A nanobody against an actinomycete AcrR-family regulator

The starting design is a 124-residue nanobody that finds no reliable pose on its target, an AcrR-family DNA-binding transcriptional regulator from Actinomycetes. All structures and binding effects here are model predictions, and experiments might show something different. Residues are numbered sequentially along each chain, not by an antibody scheme.

Target sequence: MSVRRPHRRHGGRRTQQERRSATQARLLEATAEALADLGWAGLSTTEVSRRAGVSRGAQQHHYPTKMELVAAALEHLLNRLRDEYQQAYAALPDERRNVAGALDLFWEMLRQPPAIALLELALAGRTDETLRGLSADLNERVVAIIKEVFHELFPESLPEEMVDTTIRALFALLVGLSLQNSLDNDAHGHQAAVLAQVKAVANLLIPDDKGAAP

Starting nanobody: QVQLQESGGGLVQTGGSLRLSCKASGRTFSYNAIAWSRQAPGKQREFVASIGYDGWLTYYSGSVKGRFTVSRDNAKETVYLQMNDLKPEDSAVYYCAAIEVSTEEGSLSPYMYWGRGTQVTVSS

Modelled complex:
């Protein structure tokens, strides 16, 4: 899924289609924010409309149900996370543009409200039948996006079969660590040591620079 | 076309604090990560800190981690660098830069717009 390029931003010349797209974006952004703040159980279409500054009629026209809002907001949110990650990686200094730096950024992202909201939604799908289809698809979509970004950052660094299993292993480890930290706010102080081990293992599989220092 | 403006530099004693600001005079903060770099006389420019567009991702060089904090306020289109426990080694011209990944014709080619810089001088 490619990042969409912004179109012309001249305020007085936007088409009716572009105005509707802006309203949709506000609704989707408000949904992601509300999900992060309130969780699935606390989310309502009324609260989303309030946060977006959009009338209930306009909200109902674009996304009539909570499920439709959330499904569309997930696509929107994943695209924003991917875009921010790619730009943040590009902003790293040269010596940090490696698998360890990539993992540090990914760990930072997993601790942010939008990532926590995705985790909460995935867990809710285990027991809420209305969410099960969405939650089952969410994990595969996240893995697919991580693989896409991995191929951009570290092309031909691993055989393709190994890429899938490596990504799934790292994702499971880091999500598990994030969950543990959420339960006790890292009260036992293990986060840094565990993350260091994850990075050390990842570096063995995906070395930084194969050439010796000049 | 896009111009970044740093402010908040000055003279400060060792152990002191300063807060730098980076503000755009055009449309630079839509979907841009912002990086802070610094350059002391006779030295290469070095990375200090960065922050992603939504403010979710930050990164710090080892020399400033724990002492500096980067943040942003997108409503004001401003990025901040809070610098605490300043040392003489922190003396430099500080620059902010916007990171833009090119979306033209299927090429991803990141490039940066730089500000004019603000001087920070930390006395012993």
């Amino acid at each position: 899924m490619s990042v969409r390029r912004p179109h012309r931003r001249h305020g007085g010349r936007r088409t009716q289609q572009e105005r509707r797209s802006a309203t949709q974006a506000r609704l989707l952004e408000a949904t992601a924010e509300a999900l992060a703040d309130l969780g699935w159980a606390g989310l309502s279409t009324t609260e989303v409309s309030r946060r977006a500054g959009v009338s209930r009629g306009a909200q109902q026209h674009h996304y009539p149900t909570k499920m439709e809002l959330v499904a569309a907001a997930l696509e929107h949110l994943l695209n924003r996370l991917r875009d921010e990650y790619q730009q943040a990686y590009a902003a790293l200094p040269d010596e940090r543009r490696n698998v360890a730096g990539a993992l540090d950024l990914f760990w930072e992202m997993l601790r942010q409200p939008p990532a926590i909201a995705l985790l909460e939604l995935a867990l809710a799908g285990r027991t809420d039948e209305t969410l099960r289809g969405l939650s089952a698809d969410l994990n595969e979509r996240v893995v697919a996006i991580i693989k896409e970004v991995f191929h951009e950052l570290f092309p031909e660094s691993l055989p393709e079969e190994m890429v899938d299993t490596t990504i799934r292993a790292l994702f499971a480890l880091l999500v598990g660590l994030s969950l543990q930290n959420s339960l006790d706010n890292d009260a036992h102080g293990h986060q840094a040591a565990v993350l260091a081990q994850v990075k050390a293992v990842a570096n063995l599989l995906i070395p930084d620079d194969k050439g010796a220092a000049p | 076309q896009v111009q970044l403006q740093e402010s908040g530099g000055g003279l400060v004693q060792t152990g002191g604090s300063l807060r730098l600001s980076c503000k755009a005079s055009g449309r630079t903060f839509s979907y841009n990560a912002i990086a802070w770099s610094r350059q002391a006389p006779g030295k290469q420019r070095e990375f200090v800190a960065s922050i992603g567009y939504d403010g979710w991702l930050t990164y710090y060089s080892g020399s400033v981690k724990g002492r500096f904090t980067v943040s942003r306020d997108n409503a004001k289109e401003t990025v901040y660098l809070q610098m605490n426990d300043l040392k003489p080694e922190d003396s430099a011209v500080y620059y902010c830069a916007a990171i833009e990944v090119s979306t033209e014709e299927g090429s991803l080619s990141p490039y940066m717009y730089w500000g004019r810089g603000t001087q920070v001088t930390v006395s012993s």

Trial 1. With D54F in CDR2, the binder is predicted to end up binding better. A defined pose emerges, in which F54 lies against R80 and E84 on a target helix and makes a backbone hydrogen bond to E84. An aspartate here would probably be repelled by that glutamate, whereas a phenyl ring can rest on the aliphatic stems of both target side chains. D54F is carried forward.

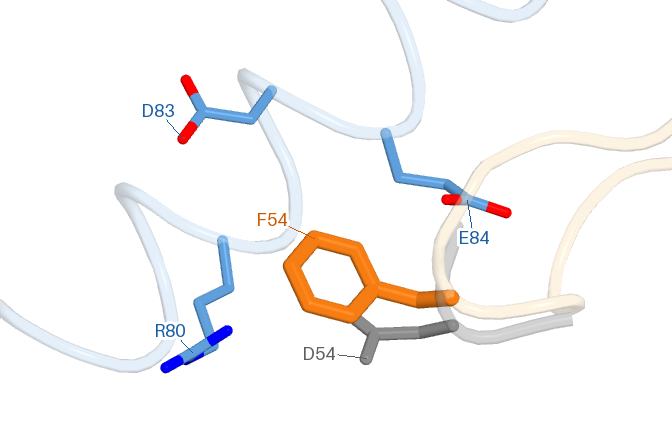
D54F beside target R80, D83 and E84, with the old side chain gray, the new one orange and target residues blue, as in all close-ups. In every panel, a dashed line is a polar contact in that particular model; a bond that most other predictions lack is treated as absent in the text.

Trial 2. In the W56N variant, predicted recognition of the target is far poorer. In the running best, this CDR2 tryptophan covers target R80, L81, E84, Q112 and P114, with backbone hydrogen bonds to E84 and Q112. With asparagine, no convincing pose remains. A small amide presumably cannot replace the broad indole surface spanning this patch.

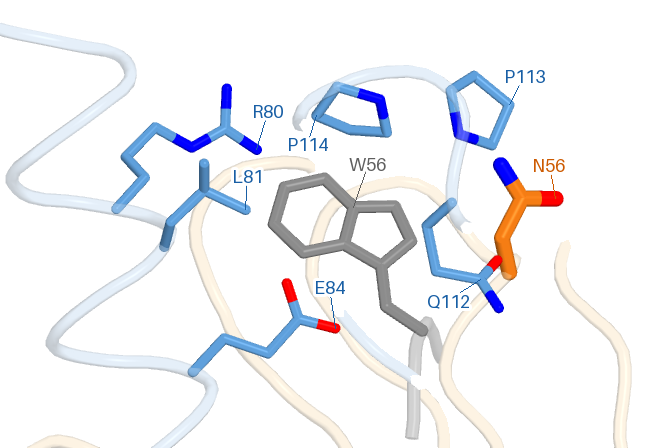
W56N with target R80, L81, E84, Q112, P113 and P114.

Trial 3. With G106A in CDR3, affinity for the target will probably fall sharply. The glycine only grazes target H151 and E152, yet adding a methyl group leaves the binder without a dependable pose. Such light contacts don't explain the loss. The loop may need a backbone conformation that only glycine adopts easily.

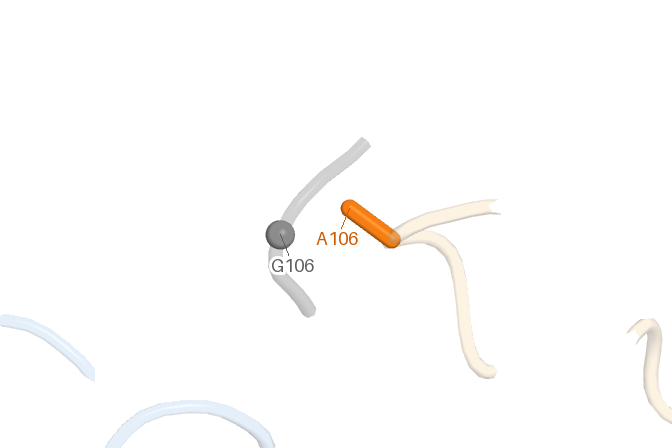
G106A, with no target residue near enough to be drawn.

Trial 4. Checked in silico, L108Q in CDR3 looks like a downgrade. The leucine nestles against target Q86, A90 and L153, while its main chain hydrogen-bonds to that of E152. With glutamine the pose shifts, and the residue merely brushes target D94 and R97. A polar amide seems ill suited to the partly hydrophobic spot that holds the leucine.

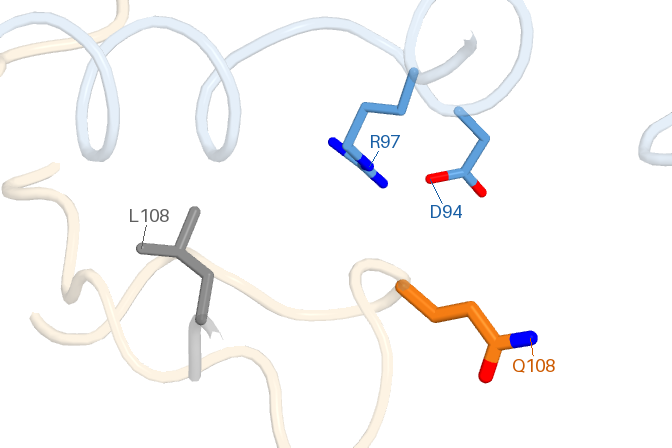
L108Q near target D94 and R97, with the old binder laid onto the new pose.

Trial 5. For G106Y, predicted binding deteriorates severely relative to the running best. The glycine's faint contact with target H151 and E152 again gives way to an uncertain pose. Since a methyl group and a large ring fare alike, the likely problem is having any side chain at this point in CDR3.

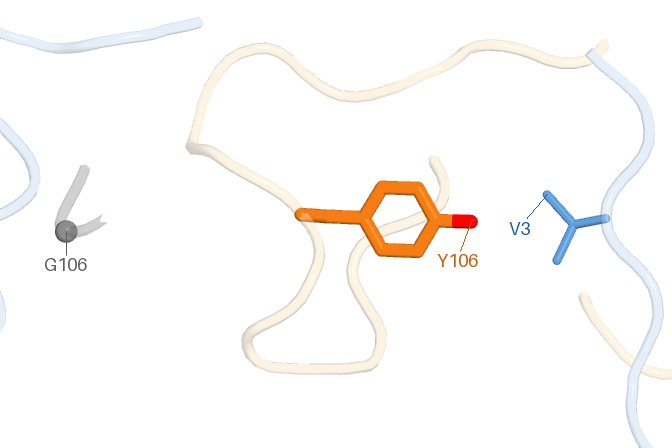
G106Y and target V3, with the variant laid onto the earlier design's pose.

Trial 6. As for L57D in CDR2, the binder is expected to bind far worse. L57 sits among target E84, Y85, A88, E108 and M109, and makes a backbone hydrogen bond to E84. The aspartate variant has no settled pose. It would bring a negative charge into a site with a hydrophobic lining and flanking glutamates, probably paying for both desolvation and repulsion.

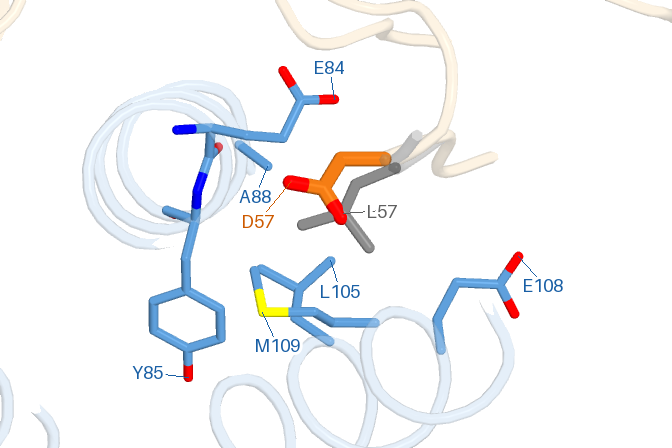
L57D among target E84, Y85, A88, L105, E108 and M109, with the variant laid onto the earlier design's pose.

Trial 7. In the G55H variant, modelled recognition is much poorer. G55, between F54 and W56 in CDR2, makes a backbone hydrogen bond to target E84, and with histidine the complex is no longer well defined. Glycine plausibly lets the loop turn tightly around the glutamate, an arrangement that an imidazole side chain could strain or crowd.

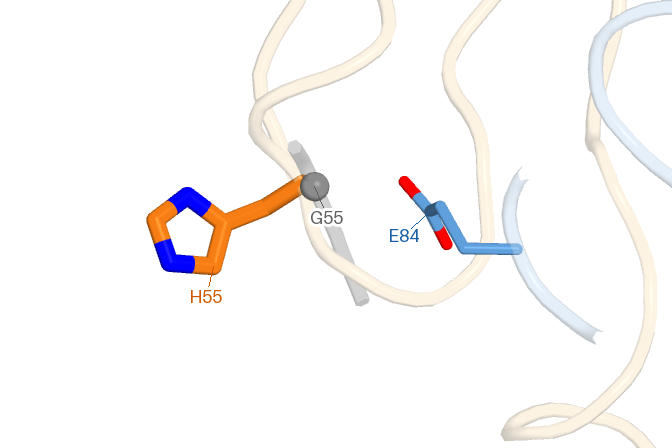
G55H beside target E84, with the variant laid onto the earlier design's pose.

Trial 8. With S50T in CDR2 and I99K in CDR3 together, affinity will probably drop a long way. S50 just reaches target A91, and I99 rests on A90 and A91, but the double mutant cannot be placed with confidence. Lysine's charge may be unwelcome against these alanines, or threonine's extra methyl may crowd the interface. The trial cannot separate the two.

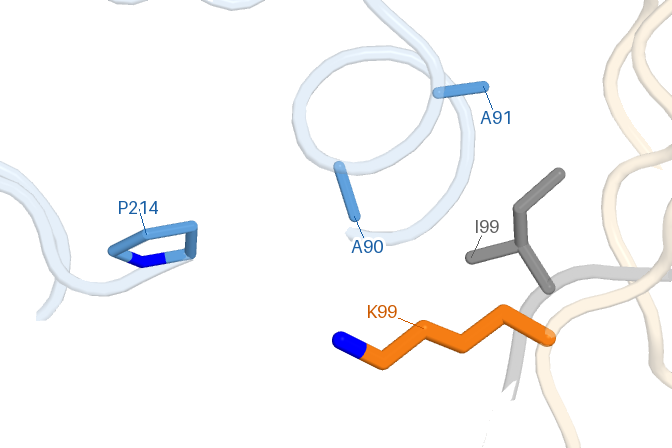
I99K near target A90, A91 and P214, with the variant laid onto the earlier design's pose.

Trial 9. In silico, Y53P in CDR2 combined with M112L in CDR3 looks like a major upgrade. Y53 makes a backbone hydrogen bond to target E84, whereas P53 packs against E84 and Q87. Binder position 112 has no persistent target contact as either methionine or leucine. Elsewhere, S50 settles onto target A91, while the backbone hydrogen bonds from G55 to target E84 and from W56 to target Q112 disappear.

The gain despite lost hydrogen bonds suggests that shape matters more here. Proline may stiffen CDR2 in a form that fits the helix, but the leucine could act indirectly, and neither is tested alone. Both mutations join D54F in the running best.

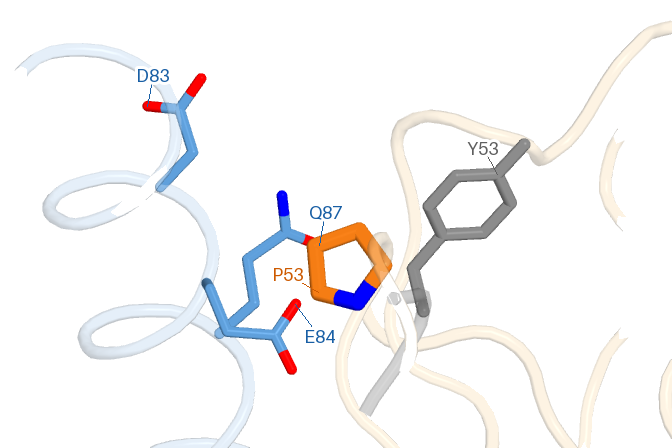
Y53P with target D83, E84 and Q87.

Trial 10. For S107V in CDR3, computed binding improves on the running best. Both serine and valine lean on P155, in a target loop, so the partner is unchanged. Valine's branched hydrocarbon probably complements the proline ring better than a hydroxyl does. S107V is carried forward.

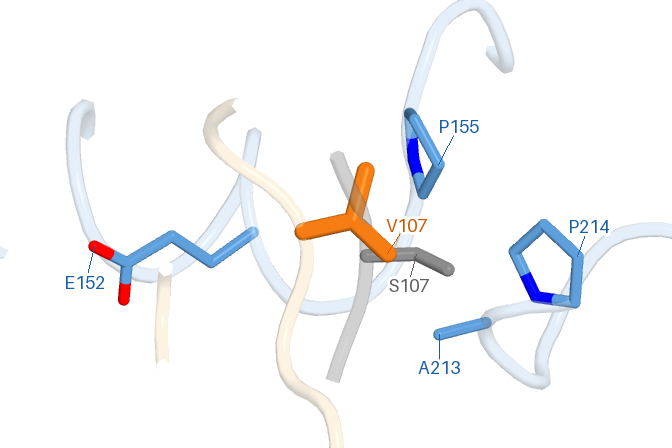
S107V with target E152, P155, A213 and P214.

Trial 11. As for S109T in CDR3, the binder is predicted to bind about as well as before. Neither residue keeps a lasting contact with the target, so the added methyl apparently has little to gain or disturb. The running best retains serine.

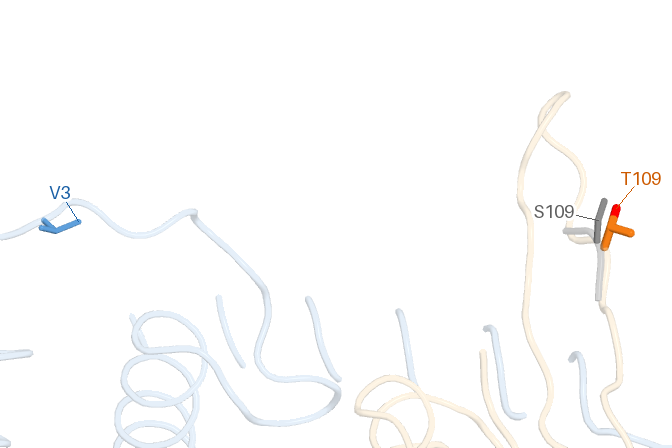
S109T and target V3.

Trial 12. In the variant carrying S50F and L57V, both in CDR2, predicted recognition is far poorer. S50 lies against target A91, while L57 holds its backbone hydrogen bond to E84 and fills the space among E84, Y85, A88, L105, E108 and M109. The variant has no credible pose. Phenylalanine may be too bulky for the serine's place, valine too short for the leucine's, or both.

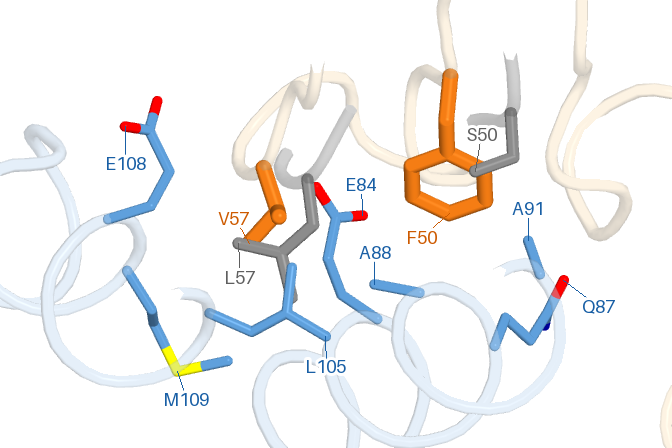
L57V and S50F with target E84, Q87, A88, A91, L105, E108 and M109.

Trial 13. With Y111R in CDR3, affinity will probably stay put. Neither tyrosine nor arginine engages the target consistently, which may be why so large a change in chemistry passes unnoticed. The mutation is not kept.

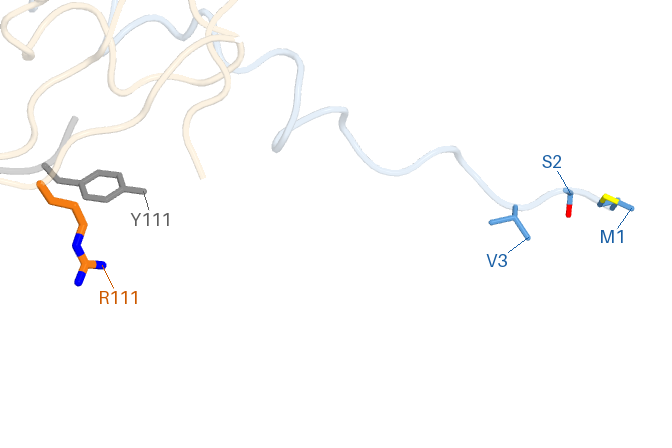
Y111R with target M1, S2 and V3.

Trial 14. Checked in silico, T58S in CDR2 looks like a wash. The threonine has no regular target partner, while the serine variant gains a backbone hydrogen bond to target E108. That bond may simply replace one to water, for little net benefit. Threonine stays.

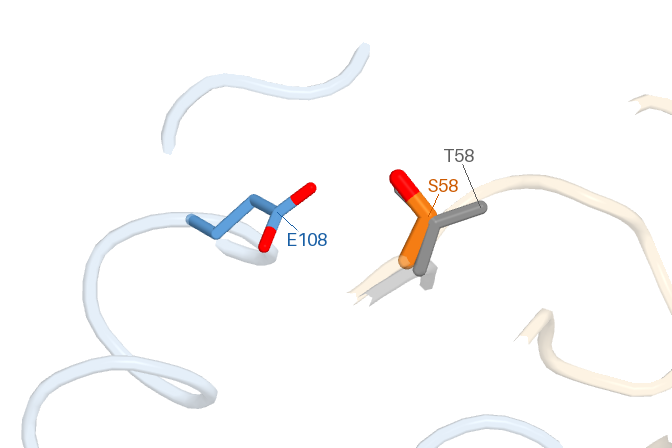
T58S beside target E108.

Trial 15. For T28P in CDR1 with P110A in CDR3, predicted binding is essentially unchanged. Binder position 28 makes no sustained target contact with either residue. P110 packs against target A90, which the alanine only skims, so this contact seems dispensable, unless the two mutations offset each other. Neither is adopted.

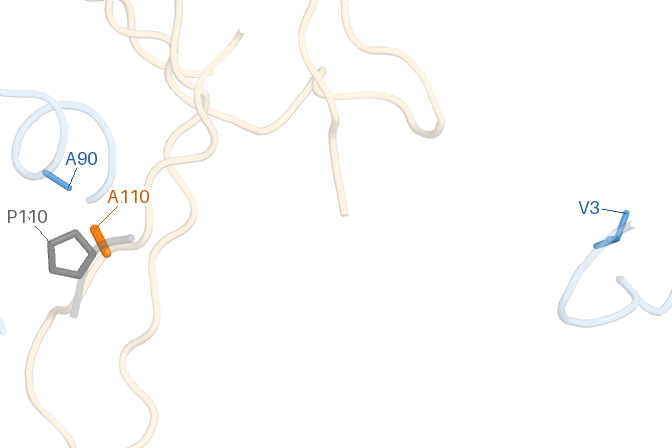
P110A with target V3 and A90.

The overall best is the design from trial 10, carrying Y53P, D54F, S107V and M112L. It has a confidently modelled interface and is predicted to bind far better than the start.

Final nanobody: QVQLQESGGGLVQTGGSLRLSCKASGRTFSYNAIAWSRQAPGKQREFVASIGPFGWLTYYSGSVKGRFTVSRDNAKETVYLQMNDLKPEDSAVYYCAAIEVSTEEGVLSPYLYWGRGTQVTVSS

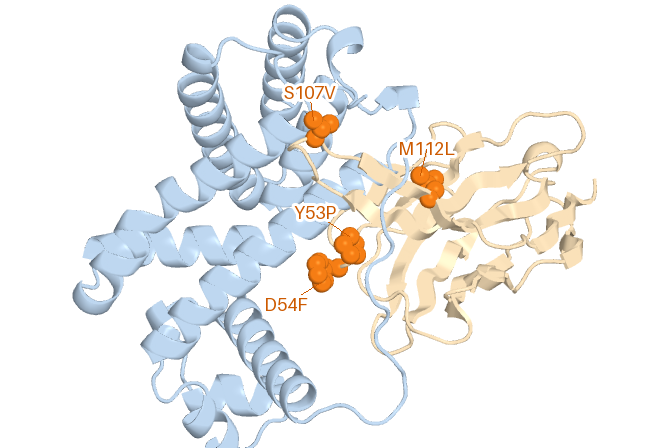
The whole final complex, with the target pale blue, the binder pale orange and the side chains that differ from the start as orange spheres.

The predictions favor a binder that lays nonpolar side chains along the target helix running from R80 to A91. CDR2 carries much of this interface, surrounding target E84 with backbone hydrogen bonds from F54, W56 and L57. The preferred pattern is an aromatic ring at 54, glycine at 55, tryptophan at 56 and leucine at 57. Proline at 53 is favored in company with leucine at 112, and a small serine at 50 fits against target A91.

In CDR3, the predictions favor glycine at 106, valine at 107 against target P155, and leucine at 108 among target Q86, Y89, A90 and L153. Other contacts were never probed individually: binder Y31, A33 and V101 meet target Q87, I99 meets A91, T103 meets E152, framework F47 meets P93, and Y59 packs against L92 and P93 and hydrogen-bonds to R96.

The changes to avoid are acidic residues at binder positions 54 and 57, polar amides at 56 and 108, and side chains in place of the glycines at 55 and 106. Bulkier residues at 50 and a charge at 99 are suspect, though seen only in paired mutations. The substitutions tried at 28, 58, 109, 110 and 111 are tolerated but bring no predicted gain.